Target: Sigma D regulator, from the Alteromonas/Salinimonas group.

Target sequence: MLNKLEQLQDKWGGHSATIDHWLQARQQLLIQYCELIGLRQTAPCLPEQHQVTQFCNLLMDYLSAGHFEVYDILVSDDNRGTALKHDVYPQLARITDEALSFNDAFATELQVADSSRFDQQLAALGETLEDRFALEDRLINHMLEQHGAQSIQQAQQAKTD

Starting binder sequence: DEDAKEALKELEQIIEDAMEGDPDDPELEDRVDAVLKEFEEFDEEIRILLRLLMRRALQGSSKNPELVDKYFAIAKRFLR

Here is the predicted structure of the unmutated complex.
Amino acid sequence: MLNKLEQLQDKWGGHSATIDHWLQARQQLLIQYCELIGLRQTAPCLPEQHQVTQFCNLLMDYLSAGHFEVYDILVSDDNRGTALKHDVYPQLARITDEALSFNDAFATELQVADSSRFDQQLAALGETLEDRFALEDRLINHMLEQHGAQSIQQAQQAKTD
Amino acid sequence: DEDAKEALKELEQIIEDAMEGDPDDPELEDRVDAVLKEFEEFDEEIRILLRLLMRRALQGSSKNPELVDKYFAIAKRFLR
Repeated sequence: MLNKLEQLQDKWGGHSATIDHWLQARQQLLIQYCELIGLRQTAPCLPEQHQVTQFCNLLMDYLSAGHFEVYDILVSDDNRGTALKHDVYPQLARITDEALSFNDAFATELQVADSSRFDQQLAALGETLEDRFALEDRLINHMLEQHGAQSIQQAQQAKTD
Repeated sequence: DEDAKEALKELEQIIEDAMEGDPDDPELEDRVDAVLKEFEEFDEEIRILLRLLMRRALQGSSKNPELVDKYFAIAKRFLR
């Protein structure tokens, strides 16, 4: 029984730090995206390669943290969680595939001849990331609803004794 | 699942070859693509996620061995 309680605390307590780190990475990803977009709007030249490479690395690491560290924490192991998983995870994977295509095209070498394609794909990626964050927010809200329901149930059980 | 175990075995060999030989060998990427194509028969989501993991593992093989270990360990857990 003590080992089970420690396992529950580790799963629950350690997860808040993991989720916070992941949300901070989302913020950093958005900052770097806005910097790239702002450079294209203020100057006709391409951004420096190291800026694009850094953004792509951050993007790949953010996606990996979501898929392999965070999403399963957010989704309950019941019928509602399973239905949410089946709706959301395939869409998240398709967005990841699009992000992989962007990385493969631009992370190593960005050429002047690619300027129009880069601008178009960078803008499309921004819309795709907005869709991804909305999907991820559905997972976060699911976790928050689950937590709220558990708190109400515990209070009701205490009243009935 | 014999096909998933065979795919994982081939992915492991590709990583070992990259770590022991030339990690920038373009033939390694072709081998990864071949394995992922075979595995794609099962689930598009799984195929995409494995592609993500292998891109990161191979990227680390010449620069950051801990990155290789991290992402391959994730791939092993993912295919279990």

All structures and outcomes described here were computed, so each comparison reflects a predicted interface and not a laboratory measurement.

## Variant 1: I48V

With I48V, the binder scored below the starting sequence. I48, in the binder's third helix, had rested against target A93, T96 and D97. Valine, shorter by one carbon, reached only T96 and D97. Elsewhere, binder L52 exchanged target S64 for F68, and binder Y71 lost its hydrogen bond to target D61. The smaller side chain may have filled the site less well in this setting.

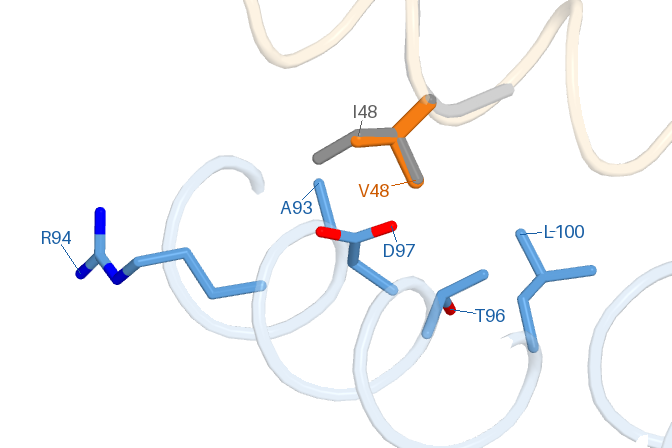
Binder change I48V near target A93, T96 and D97, with the old side chain in gray, the new one in orange and target residues in blue. Each close-up shows one of several predicted models, with close polar atoms joined by dashes; only those that persist from model to model count as bonds in the text.

## Variant 2: E45L, L53W and R56K

This combination in helix 3 scored far below the parent sequence, which was still the starting design. Binder E45 had lain against target Y89 and A93, and binder L53 against target F68. Binder R56 had contacted target M60 and formed a salt bridge with D61. The variant could not be placed reliably on the target, so its contacts were unknown. Lost charge at 45, added bulk at 53 or altered reach at 56 could each have contributed.

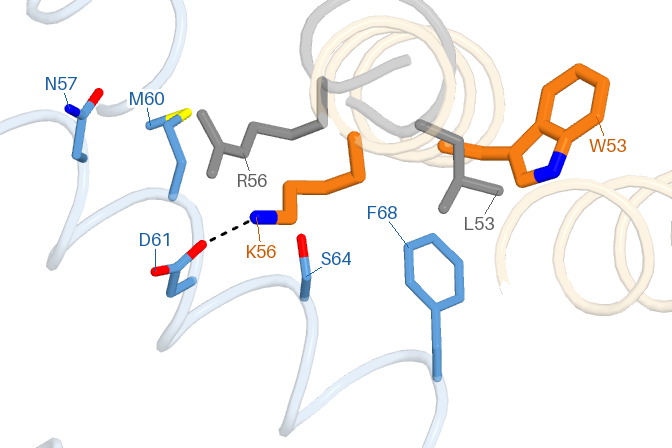
Binder changes R56K and L53W beside target M60, D61, S64 and F68.

## Variant 3: L52D

L52D was predicted to bind far more weakly than the parent sequence. Binder L52 had occupied a largely nonpolar site in the middle of the interface, lined by target M60, L63, S64, T96 and L100. With aspartate, no dependable binding arrangement emerged. A carboxylate is costly to remove from water, and this site probably offered little in return.

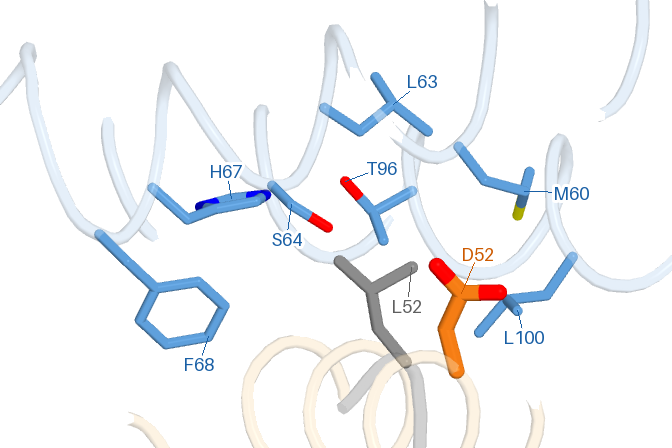
The L52D variant laid onto the parent's pose, among target M60, L63, S64, T96 and L100.

## Variant 4: Q59R and F78K

The variant carrying Q59R and F78K was expected to be a stronger binder and became the parent sequence. In helix 4, binder F78 had leaned on target F68, whereas K78 formed a salt bridge with target D72. In the preceding loop, binder Q59 had only grazed target N57, and R59 remained in marginal contact with N57 and T108.

New salt bridges also joined binder R51 to target D104 and binder K70 to target E69. Binder R56 shifted from target M60 toward D61, and binder Y71 lost its hydrogen bond to D61. Added positive charge plausibly suited this acidic surface, although neither change was tested alone.

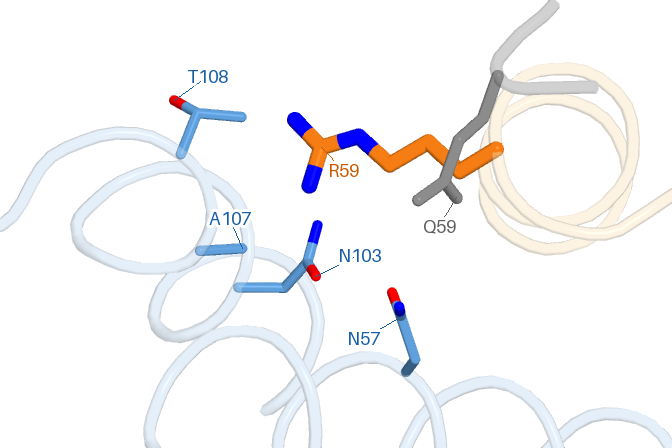
Binder change Q59R near target N57, N103, A107 and T108.

## Variant 5: L49M

L49M scored about level with the parent sequence and was not retained. In the parent, binder L49 in helix 3 contacted target H67, and the flexible methionine reached both H67 and F68. However, binder L52 lost target S64, binder R55 lost target L100, and binder K78 approached the similarly charged target K85. These shifts may have offset the added contact.

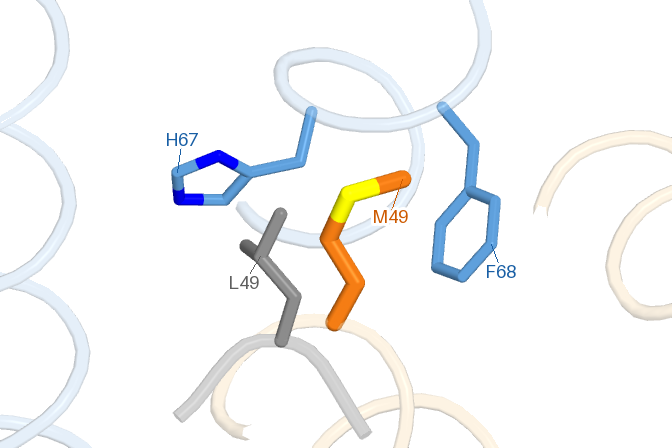
Binder change L49M beside target H67 and F68.

## Variant 6: I48L and R55Q

Together, I48L and R55Q were predicted to bind more weakly than the parent sequence. Leucine at binder position 48 kept target A93 and T96 but lost D97. One helix face further along, binder Q55 kept the contact that R55 had made with target L100, but replaced a salt bridge to D104 with a hydrogen bond to N103. Binder L52 also lost target M60 and S64. Either the different branching at 48 or the missing charge at 55 could have been responsible.

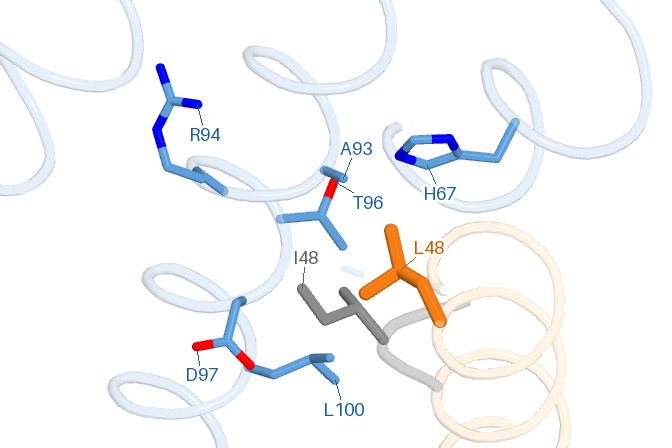
Binder change I48L near target A93, T96, D97 and L100.

## Variant 7: K78H

Replacing binder K78 with histidine gave a variant that scored below the parent sequence. The salt bridge to target D72 disappeared, and H78 only brushed target H67. Binder R56 and Y71 also lost packing against target D61 and E69, respectively. Histidine is shorter than lysine and mostly neutral, so this single change suggested that a long, positive side chain suited the position.

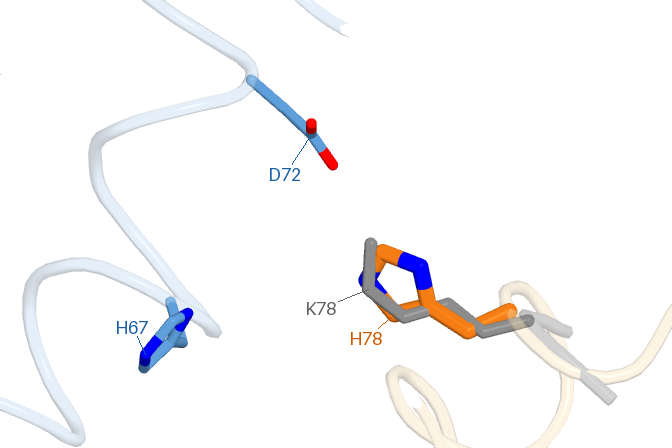
Binder change K78H near target H67 and D72.

## Variant 8: E45S, R56H and I74M

A weaker binder was expected from E45S, R56H and I74M combined. Binder S45 was only loosely in touch with target P90 and A93, where E45 had lain against Y89 and A93. Binder H56 contacted target D61 and S64, with a hydrogen bond to D61 in place of the salt bridge. In helix 4, binder M74 met target F68 as I74 had. Reduced contact at 45 was one possible cause, but the effects could not be separated.

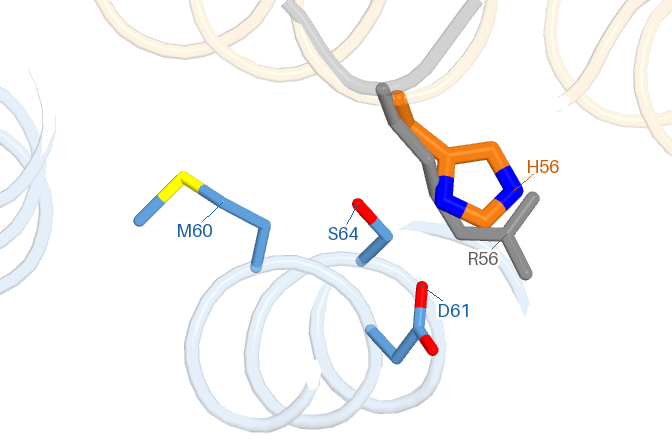
Binder change R56H beside target M60, D61 and S64.

## Variant 9: E45R

E45R alone scored far below the parent sequence. Binder R45 lay against target P90 and A93, leaving the Y89 contact that glutamate had made. That small rearrangement did not readily explain so large a drop. The charge reversal may have mattered more, perhaps because target R94 was adjacent to this patch.

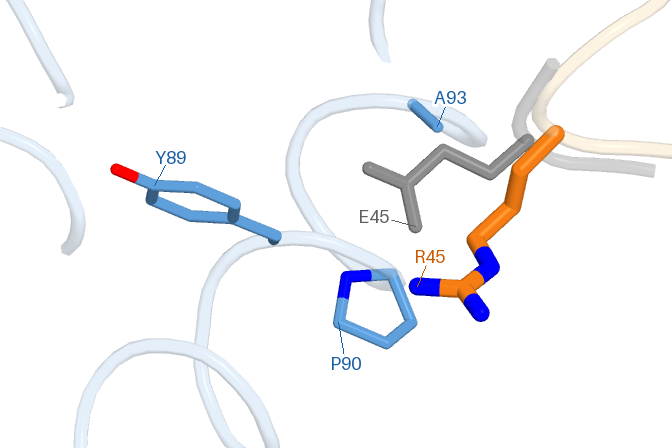
Binder change E45R near target Y89, P90 and A93.

## Variant 10: E45M

With E45M, the binder was predicted to bind more weakly than the parent sequence. Binder M45 contacted target Y89 and A93 just as glutamate had, so the contacts did not account for the result. A plain loss with a neutral residue and a large loss with a positive one were consistent with a preference for negative charge here.

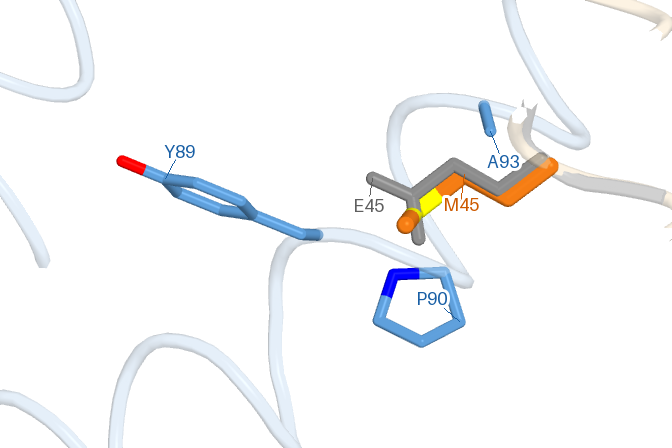
Binder change E45M beside target Y89, P90 and A93.

## Variant 11: R56L

R56L was predicted to bind more tightly and was carried forward as the parent sequence. Binder R56 had lain against target D61 and formed a salt bridge with it, whereas L56 only skimmed D61 and S64. Elsewhere, binder R47 gained a salt bridge to target D97. The contacts at 56 did not explain the gain. Leucine favors helices and may have let helix 3 settle differently, but the clearer lesson was that a modelled salt bridge could be dispensable.

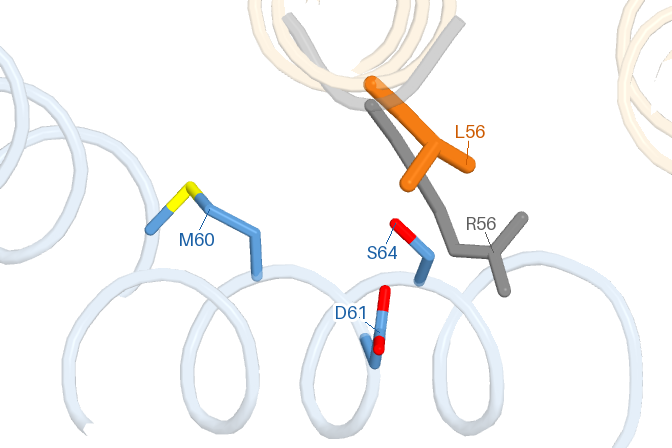
Binder change R56L near target M60, D61 and S64.

## Variant 12: R51E, L52F and L67F

The combination of R51E, L52F and L67F scored far below the parent sequence. Binder R51 had formed salt bridges with target D97 and D104 and rested on L100. Binder L52 had filled the central nonpolar site, while binder L67 in helix 4 had scarcely reached target E69. The variant's position on the target was too uncertain to assign contacts. Glutamate at 51 would be expected to repel the aspartates, and phenylalanine at 52 may have been too large, but neither was tested alone.

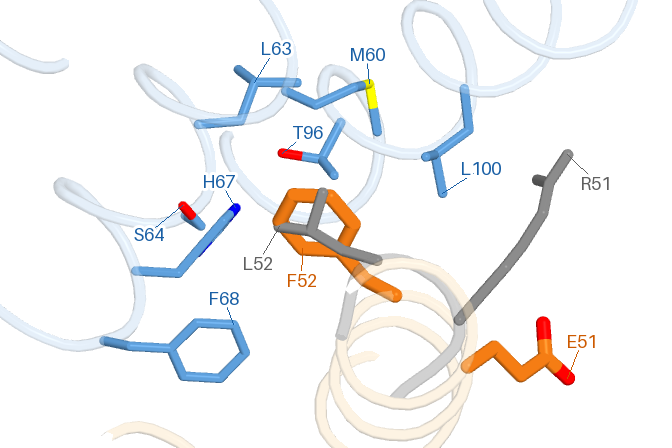
Binder changes L52F and R51E near target M60, L63, T96 and L100.

## Variant 13: I48V, L49M and D69Q

This variant was expected to be a stronger binder, and all three changes passed into the parent sequence. Binder V48 kept the contacts of I48 with target A93, T96 and D97 and added L100. Binder M49 again extended from target H67 to F68. Binder position 69, in helix 4, made no consistent target contact as either aspartate or glutamine.

Around these changes, binder E44 came to rest on target A93 and R94, while binder E45 loosened from A93. Binder L52 exchanged target S64 for H67, and the salt bridge from binder R47 to target D97 was lost. On earlier parents, I48V alone had scored lower and L49M alone had been neutral. The gain might therefore have come from their combination, from the changed background, or from D69Q removing a negative charge from a binder facing an acidic surface.

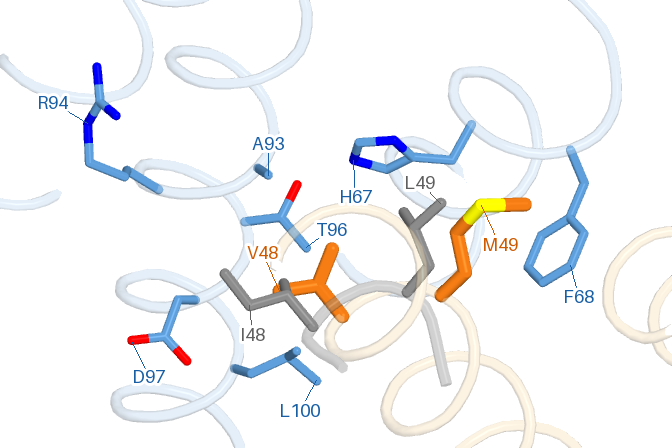
Binder changes I48V and L49M beside target H67, F68, A93, T96, D97 and L100.

## Variant 14: L52N

Far weaker binding was predicted for L52N than for the parent sequence. Binder L52 had been surrounded by target M60, L63, H67, T96 and L100, and the asparagine variant yielded no trustworthy arrangement. Because a neutral amide fared much as aspartate had, the site probably required a nonpolar side chain, not merely an uncharged one.

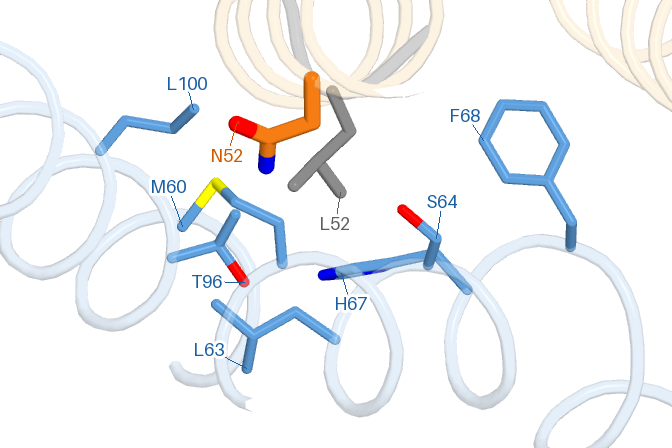
The L52N variant laid onto the parent's pose, among target M60, L63, H67, T96 and L100.

## Variant 15: Q13E and K70R

Q13E with K70R scored below the parent sequence. Binder position 13, in helix 1, had no stable target contact before or after the change. In helix 4, binder K70 had formed a salt bridge with target E69, which R70 hardly reached. Binder E44 also lost target R94, although binder R55 gained a salt bridge to target D104. Arginine may have fitted less well than lysine despite having the same charge, but an indirect effect of Q13E was not excluded.

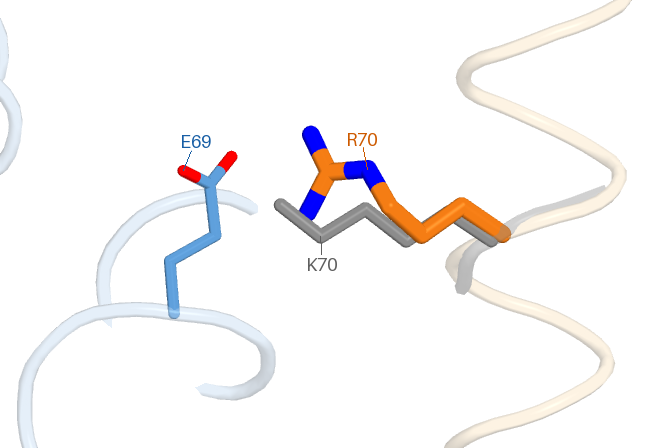
Binder change K70R beside target E69.

## Variant 16: E45L and L53F

A far weaker binder was expected from E45L with L53F. Both positions had only light contacts in the parent sequence, and both became more closely engaged: binder L45 with target Y89 and A93, and binder F53 with target F68. Binder R55 also gained a salt bridge to target D104. However, binder L52 lost target H67 and T96, and binder E44 lost A93. Closer packing at the flanks may have displaced the central leucine, and the negative charge at 45 was again absent.

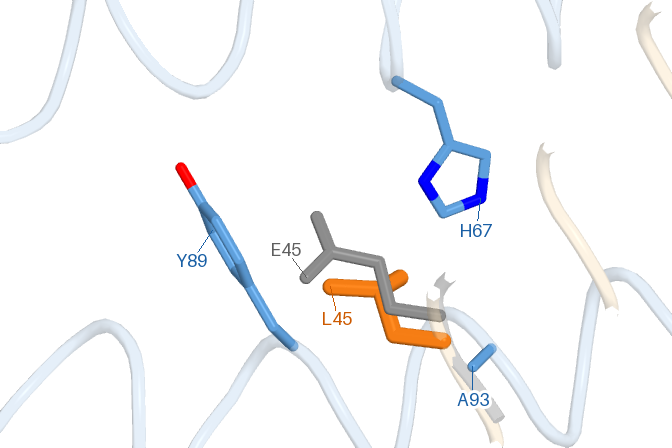
Binder change E45L near target H67, Y89 and A93.

## Final design and target preferences

Variant 13 was the best design overall and scored far above the starting sequence, with a confidently modelled interface. It carried I48V, L49M, R56L, Q59R, D69Q and F78K.

Final binder sequence: DEDAKEALKELEQIIEDAMEGDPDDPELEDRVDAVLKEFEEFDEEIRVMLRLLMRLALRGSSKNPELVQKYFAIAKRKLR

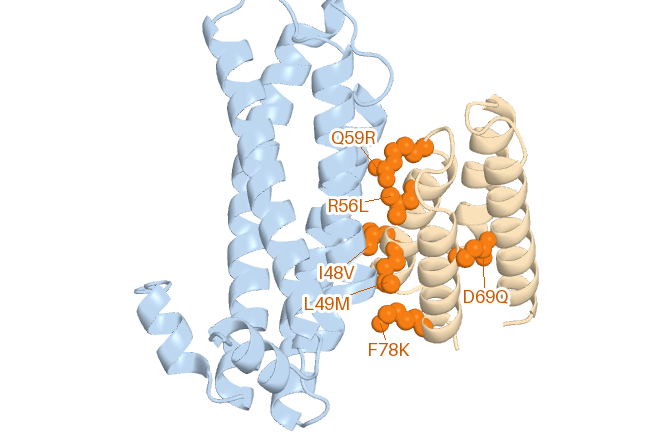
The final complex, with the target in pale blue, the binder in pale orange and side chains that differ from the start as orange spheres.

The predictions favored a nonpolar center supplied mainly by binder helix 3. Binder L52 sat among target M60, L63, H67, T96 and L100. Beside it, binder V48 covered target A93, T96, D97 and L100, while binder M49, Y71 and I74 gathered around target F68. Valine and methionine at 48 and 49 were favored only in combination with D69Q on a later parent.

Around this center, the predictions favored positive side chains facing the target's acidic residues. In the final model, binder R51 paired with target D97 and D104, R59 with D61, K70 with E69, and K78 with D72. Position 56 was an exception, where leucine scored above arginine. At the end of the interface near target Y89, A93 and R94, glutamate was preferred at binder position 45, as every variant that replaced it scored lower.

The predictions argued most clearly against a polar residue at binder position 52 and a positive one at 45, and also against histidine in place of K78. Aromatic residues at 52 or 53 and a negative charge at 51 appeared only in combinations that scored far lower, so these were suspect but not individually shown to be harmful.